Student: The target is a histidine phosphatase family protein from unclassified Candidatus Hydrogenedentes.

Target sequence: MAVRVIYLVRHGQHDQDNPTGSELGGGLTPLGVKQAELTAKMISKKPISSIHSSSLNRADETARIIAREVPGISVQQTDLLWECIPAMTSKLQIEMPNYTTLQVSQDKQRADVAFRKYFKVAKRTDRHDVIVCHGNLIRYFVTVVLKAEASSWVRMDICNCGITQVLIQSEGDMAVLCHNDWSHLPKELRTSTLRPS

Starting minibinder: MSEREVVQKLYKAQIEYIEKRDEESRKKAKKQLRKLKEKGIVKNKKLEKLYNEIMDALNKGENVDEVIRALMAYLVQILGIGI

In silico complex, binder last:
Amino acid sequence: MAVRVIYLVRHGQHDQDNPTGSELGGGLTPLGVKQAELTAKMISKKPISSIHSSSLNRADETARIIAREVPGISVQQTDLLWECIPAMTSKLQIEMPNYTTLQVSQDKQRADVAFRKYFKVAKRTDRHDVIVCHGNLIRYFVTVVLKAEASSWVRMDICNCGITQVLIQSEGDMAVLCHNDWSHLPKELRTSTLRPS
Amino acid sequence: MSEREVVQKLYKAQIEYIEKRDEESRKKAKKQLRKLKEKGIVKNKKLEKLYNEIMDALNKGENVDEVIRALMAYLVQILGIGI
Repeated sequence: MAVRVIYLVRHGQHDQDNPTGSELGGGLTPLGVKQAELTAKMISKKPISSIHSSSLNRADETARIIAREVPGISVQQTDLLWECIPAMTSKLQIEMPNYTTLQVSQDKQRADVAFRKYFKVAKRTDRHDVIVCHGNLIRYFVTVVLKAEASSWVRMDICNCGITQVLIQSEGDMAVLCHNDWSHLPKELRTSTLRPS
Repeated sequence: MSEREVVQKLYKAQIEYIEKRDEESRKKAKKQLRKLKEKGIVKNKKLEKLYNEIMDALNKGENVDEVIRALMAYLVQILGIGI
């Protein structure tokens, strides 16, 4: 009976100097490239079946670095894996009072489409799929796997190039094997959303 | 002033215009939209198109709801606002 393991990878640290110069946002900083290279070495030890990525530059660059270490596997880009705000919280309402209920609903709907597309039972053989995307989306996927309230996504940290593994068993049961694994990164290369620098 | 603060002020002014539809709120919305460009945030063709569409609608006194939502959703993607 076949299983699927999904490796959710948050993109490496991205360039803040000229983020609006490209329609797909900024790419990786030099630190972000190093994070992605170390992540590629860890991922390459697994029997990778596919690599998927958000089409935003920071995610695409991370995925392409990973793909260099996984012979025969090319990056499959999709806008479905773009960042999102899939549920509002009181803190976000204060910071972004204008992000409407409709926009949150649309973000959640797209994230749910992405979830159904990728978090599927493997049919014949074991699958190991890499998905390179964004911090909010990864945390939201974890809430769906855990059957938690969608707004719980804010209660987790996620490091640049942190790895979250989800197992999907042949009968459809899902488990988070680990969340935000950063053990492949030396301390000086660890950056995250919630931790002070 | 951070890009986040500029974007937050812009969005508040646009929502105020959507609600009030008066000349004062329209002028405030236009002022905040110009600040987005003055701060160098409007650099790519997609942002330029959205900026021009909102400015045109504000100049005509029209509804900006869909276009400002599109701008804000896009800025979340490329600036990382809200992550």

All structures and binding changes here are computed predictions, with no measurement to confirm them.

What happens with N44Q and R69T together?

Tutor: Predicted affinity falls sharply. The binder's loop residue Asn44 hydrogen-bonds to the target backbone at Thr20 and Ser22, while Arg69 in helix 4 meets target Gln103. The variant cannot be placed reliably. Glutamine may be too long for that close fit between loops, but either swap could be responsible. The start remains the working design.

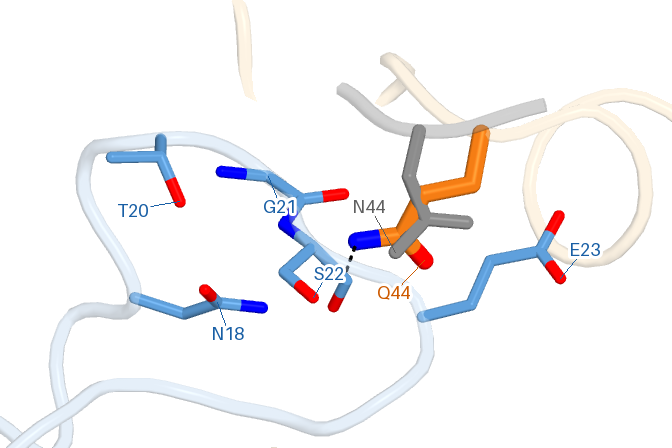
N44Q, with the old side chain gray, the new one orange, and target Asn18 and Thr20 through Glu23 blue. Each close-up shows one of several predicted models, with close polar atoms joined by dashes; only those that persist from model to model count as bonds in the text.

Student: What about Q77L with I83V?

Tutor: The ranking hardly moves, so neither is kept. In helix 4, Gln77 rests against target Leu56, Trp82 and Glu83 and hydrogen-bonds to Glu83's backbone. Leucine cannot make that bond, but retains the Trp82 contact and a backbone bond to target Arg58. At the binder's tip, valine gives up isoleucine's packing on Glu83. These losses appear tolerable.

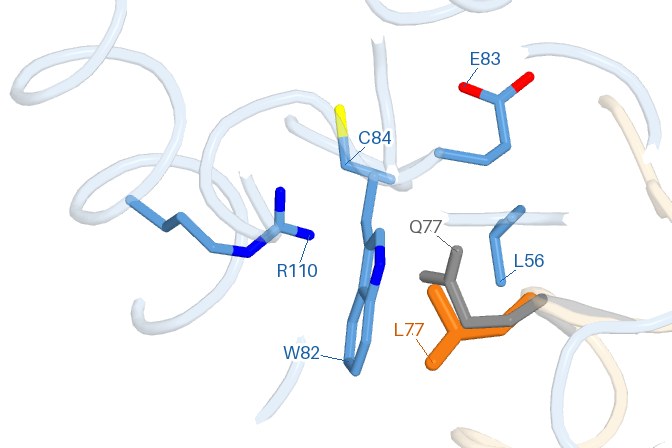
Q77L beside target Leu56, Trp82 and Glu83.

Student: How do Q14L and R69S fare?

Tutor: They rank worse and are dropped. Gln14 in helix 1 has no steady target partner, whereas Arg69 lies against target Gln103 and bonds to it through its own backbone. With no trustworthy structure for the variant, the cause is unresolved.

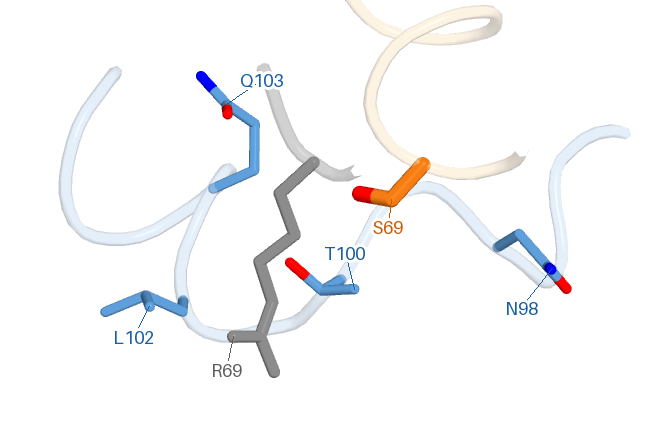
R69S near target Asn98, Thr100 and Gln103.

Student: And Q77F alone?

Tutor: Predicted binding is about the same, so Gln77 stays. The ring keeps the backbone bond to target Arg58 in place and reaches the target's Ile85, Met96 and Tyr99, a plausible home for an aromatic group. The binder also shifts, bringing its Glu3 near the like-charged target Asp17. Gains and costs may cancel.

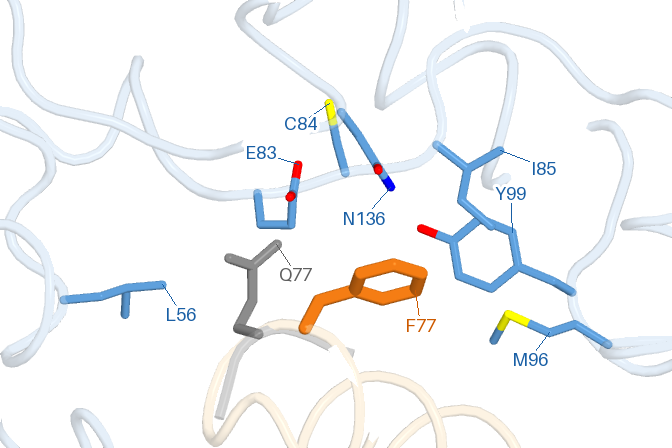
Q77F among target Glu83, Ile85, Met96 and Tyr99.

Student: What does the round with K12E and K43Y show?

Tutor: This variant is less likely to bind, by the model, and is set aside. Lys12 in helix 1 only grazes the target, but the loop's Lys43 hydrogen-bonds to target Asn18 and lies along Thr20 and Gly21. No dependable pose emerges. Making the binder more negative may suit this acid-bearing surface poorly, though the swaps cannot be separated.

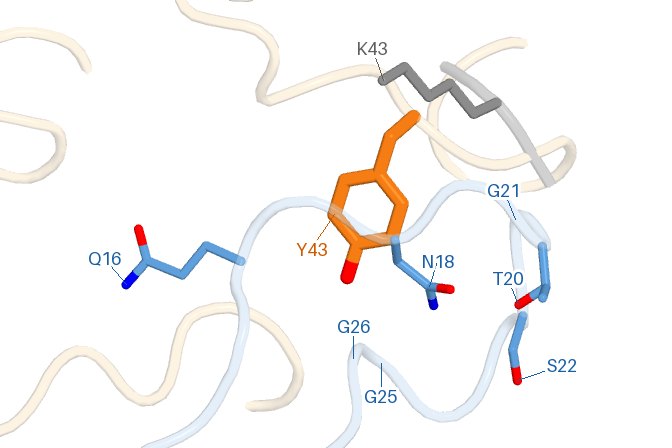
K43Y near target Asn18, Thr20 and Gly21.

Student: How about Q8E and L47I?

Tutor: They rank level with the working design, which stands. Gln8 in helix 1 hydrogen-bonds to the backbone of target Glu95; glutamate, lacking the amide donor, loses that bond. In helix 3, isoleucine covers target Thr20 much as leucine does.

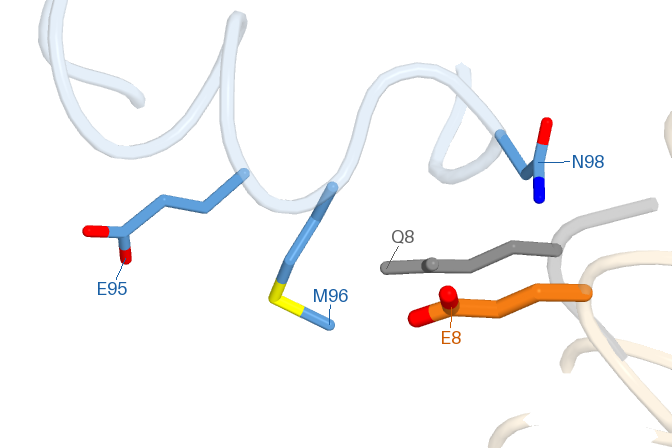
Q8E beside target Glu95, Met96 and Asn98.

Student: What does Y74R do?

Tutor: It is predicted to weaken binding greatly, so Tyr74 stays. This helix 4 tyrosine leans on target Glu23 and hydrogen-bonds to its backbone. Arginine might seem a natural partner for glutamate, yet it yields no reliable pose. The site probably needs the ring's shape and hydroxyl more than an opposite charge.

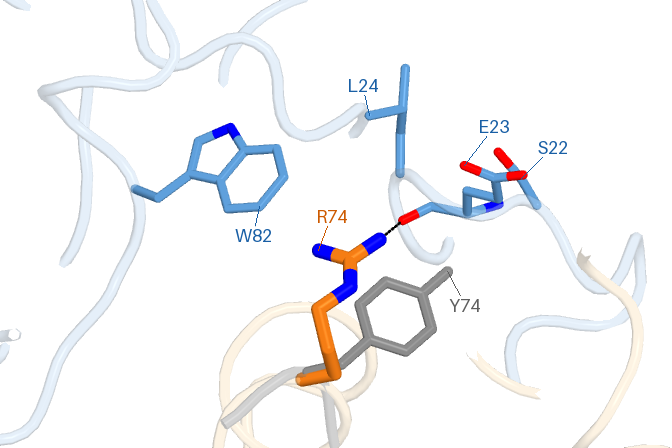
Y74R with target Ser22, Glu23, Leu24 and Trp82.

Student: And E3A?

Tutor: Predicted affinity rises, and E3A enters the working design. Glu3 in helix 1 merely brushes target Pro19, and alanine has no steady contact. Elsewhere, binder Leu79 gains a backbone bond to target Gln16, while binder Ile41 and Lys43 lose bonds to the same loop. Removing a negative charge near target Asp17 may let the binder settle more favorably.

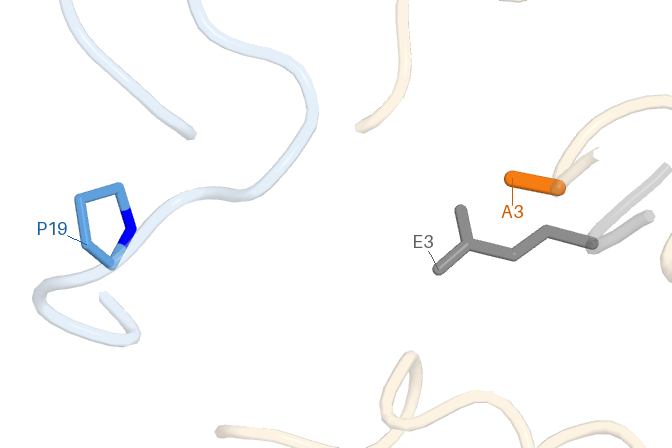
E3A near target Pro19.

Student: What follows from I68Y on that background?

Tutor: There is no appreciable change in rank, and Ile68 is retained. Neither side chain at this helix 4 position engages the target steadily, so the larger ring seems to add nothing.

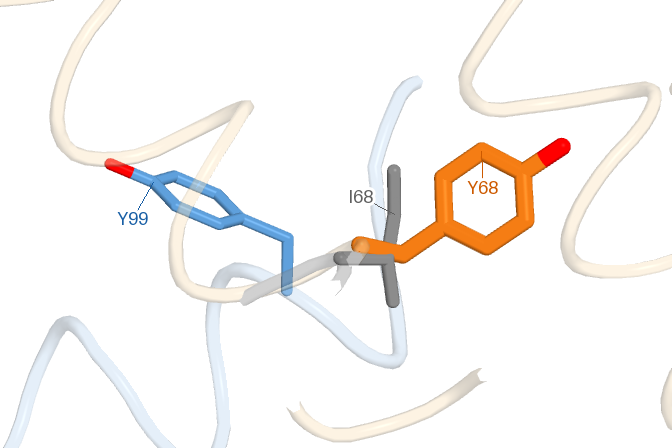
I68Y with target Tyr99.

Student: What about I18W?

Tutor: Predicted affinity holds steady, and the swap is not adopted. This helix 1 position makes no lasting target contact, even as tryptophan. Contacts elsewhere come and go without net benefit.

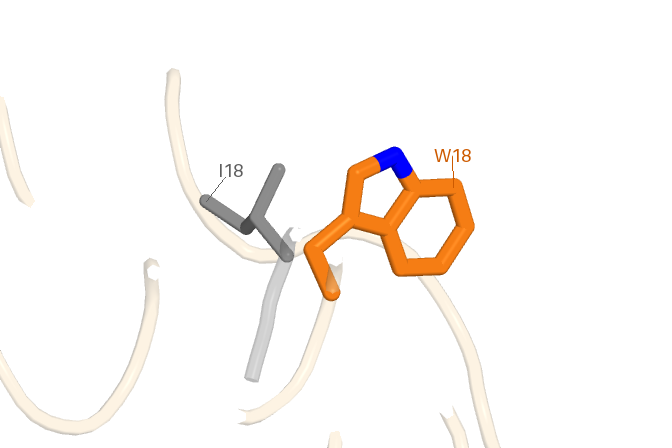
I18W, with the old binder laid onto the new pose and no target residue close enough to draw.

Student: And I18V at the same place?

Tutor: It too ranks about the same, leaving Ile18 in place. Valine also lacks a steady partner, although binder Met72 picks up contact with target Tyr99. Side-chain size seems to matter little here.

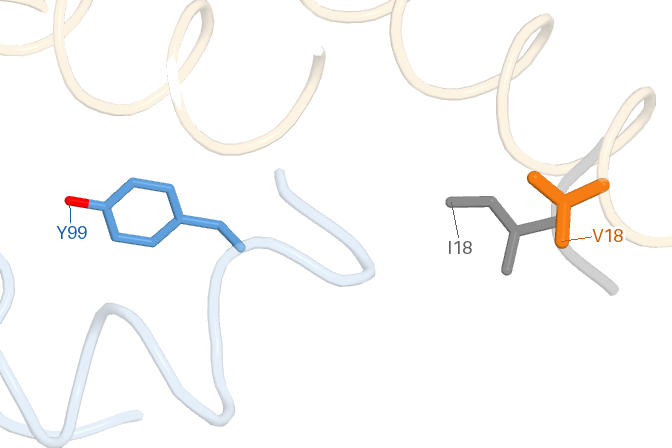
I18V with target Tyr99.

Student: How do I15A and R69S do together?

Tutor: The pair is predicted to strengthen binding, and both join E3A in the working design. Beforehand, Ile15 in helix 1 only skims target Pro97 and Asn98, and Arg69 by now only skims Asn98 and Gln103. Afterward, Ala15 sits against Pro97, and Ser69 hydrogen-bonds to Asn98's backbone. Binder Ile68 and Met72 also gain packing on that loop, suggesting that shorter side chains let it approach. Since R69S ranks worse alongside Q14L on the earlier background, its company apparently matters, and neither swap earns sole credit.

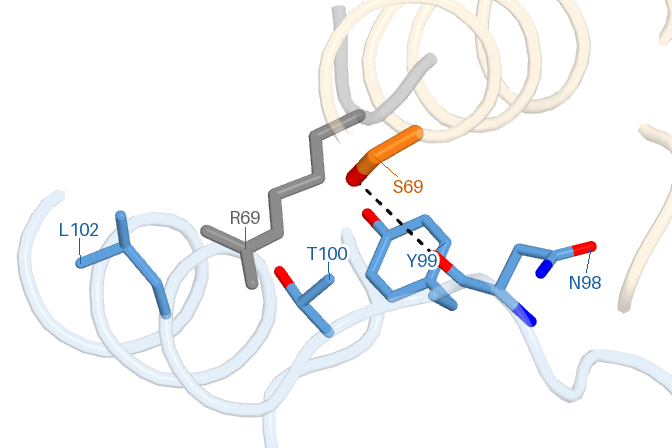
R69S beside target Asn98, Tyr99 and Thr100.

Student: What happens with Y11L?

Tutor: Binding is about as likely as before, by the model, so Tyr11 remains. At this stage the helix 1 tyrosine lightly touches target Glu95 through Asn98, while leucine settles against Asn98. The ring appears dispensable here.

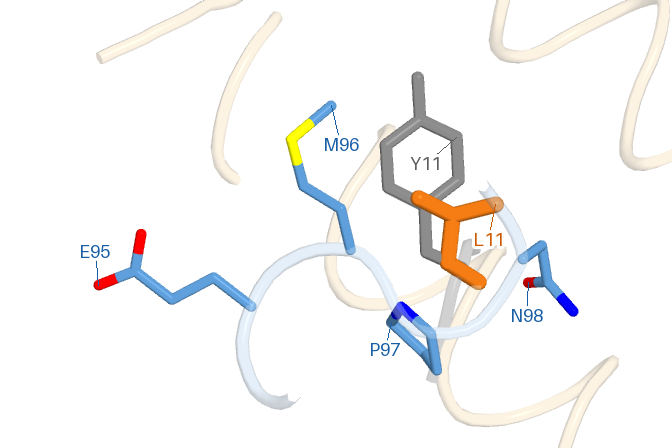
Y11L facing target Glu95 through Asn98.

Student: And I18L with K46V?

Tutor: The ranking is essentially unchanged, and neither carries forward. Either side chain at position 18 just grazes target Asn98. In helix 3, valine fits against target Glu23 more closely than lysine does, but binder Tyr74 loses its packing there, perhaps an even trade.

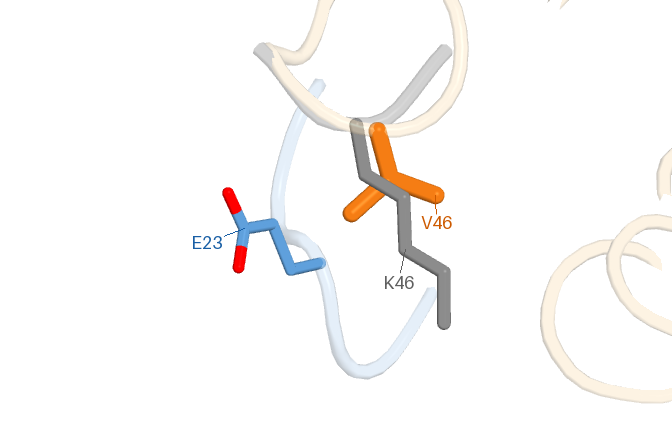
K46V beside target Glu23.

Student: What does D65E do?

Tutor: Predicted affinity stays level, and Asp65 is kept. The swap lengthens an acidic side chain in helix 4 without giving it a steady target contact. Binder Tyr11 gains packing on target Pro97, to no evident advantage.

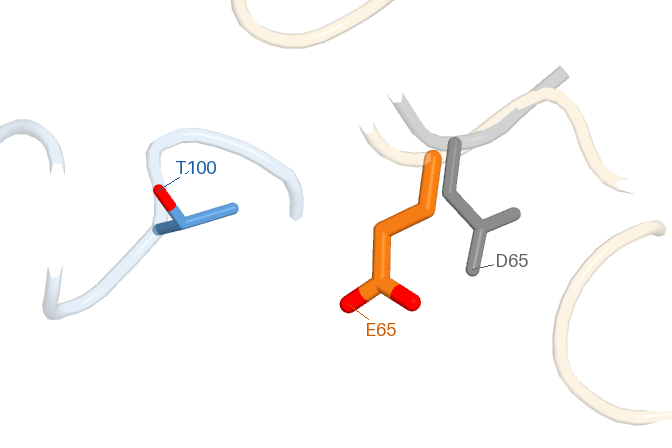
D65E with target Thr100.

Student: How about M72A?

Tutor: It ranks better and joins the working design. Met72 in helix 4 presses against target Met96, Asn98 and Tyr99, whereas alanine scarcely reaches Tyr99. Across the interface, target Asp17 gains a salt bridge with binder Lys39 and a hydrogen bond to Ala3's backbone, while binder Lys43 trades its bonds to that loop for packing on target Thr20. Methionine's bulk may have been preventing a better overall fit.

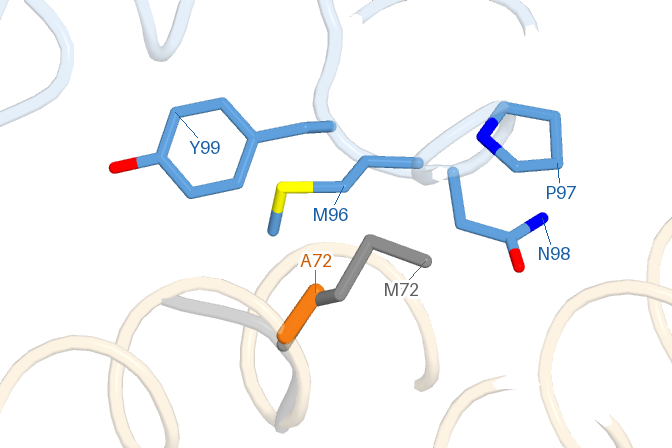
M72A facing target Met96 through Tyr99.

Student: Which design comes out best overall?

Tutor: The one carrying E3A, I15A, R69S and M72A, whose predicted binding is far stronger than the start's.

Its sequence: MSAREVVQKLYKAQAEYIEKRDEESRKKAKKQLRKLKEKGIVKNKKLEKLYNEIMDALNKGENVDEVISALAAYLVQILGIGI

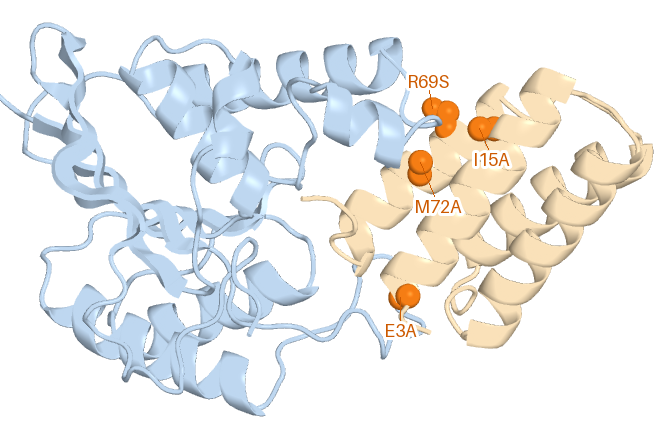
The final complex, with the target pale blue, the binder pale orange and side chains that differ from the start as orange spheres.

Student: So what does this target want from a binder?

Tutor: The predictions favor an interface built around helix 4. The clearest preference is tyrosine at binder position 74, packing and hydrogen-bonding at target Glu23. Position 77 bonds through its backbone to target Arg58, which may explain why glutamine, leucine and phenylalanine all serve. The backbones of binder Leu79 and Gly80 hold target Gln16.

Along the target loop from Asp17 to Glu23, the favored design has a small, uncharged residue at binder position 3, a positive Lys39 in helix 2, and Lys43 and Asn44 lying close. Opposite the target's Met96 to Tyr99 stretch, the predictions favor small side chains: alanine at 72, and alanine at 15 paired with serine at 69.

They argue against arginine at 74, glutamate at 3 and methionine's bulk at 72. Replacing Lys43 or Asn44 looks risky too, though that evidence comes only from paired swaps. The changes tried at binder positions 18, 65 and 68 offer no predicted gain.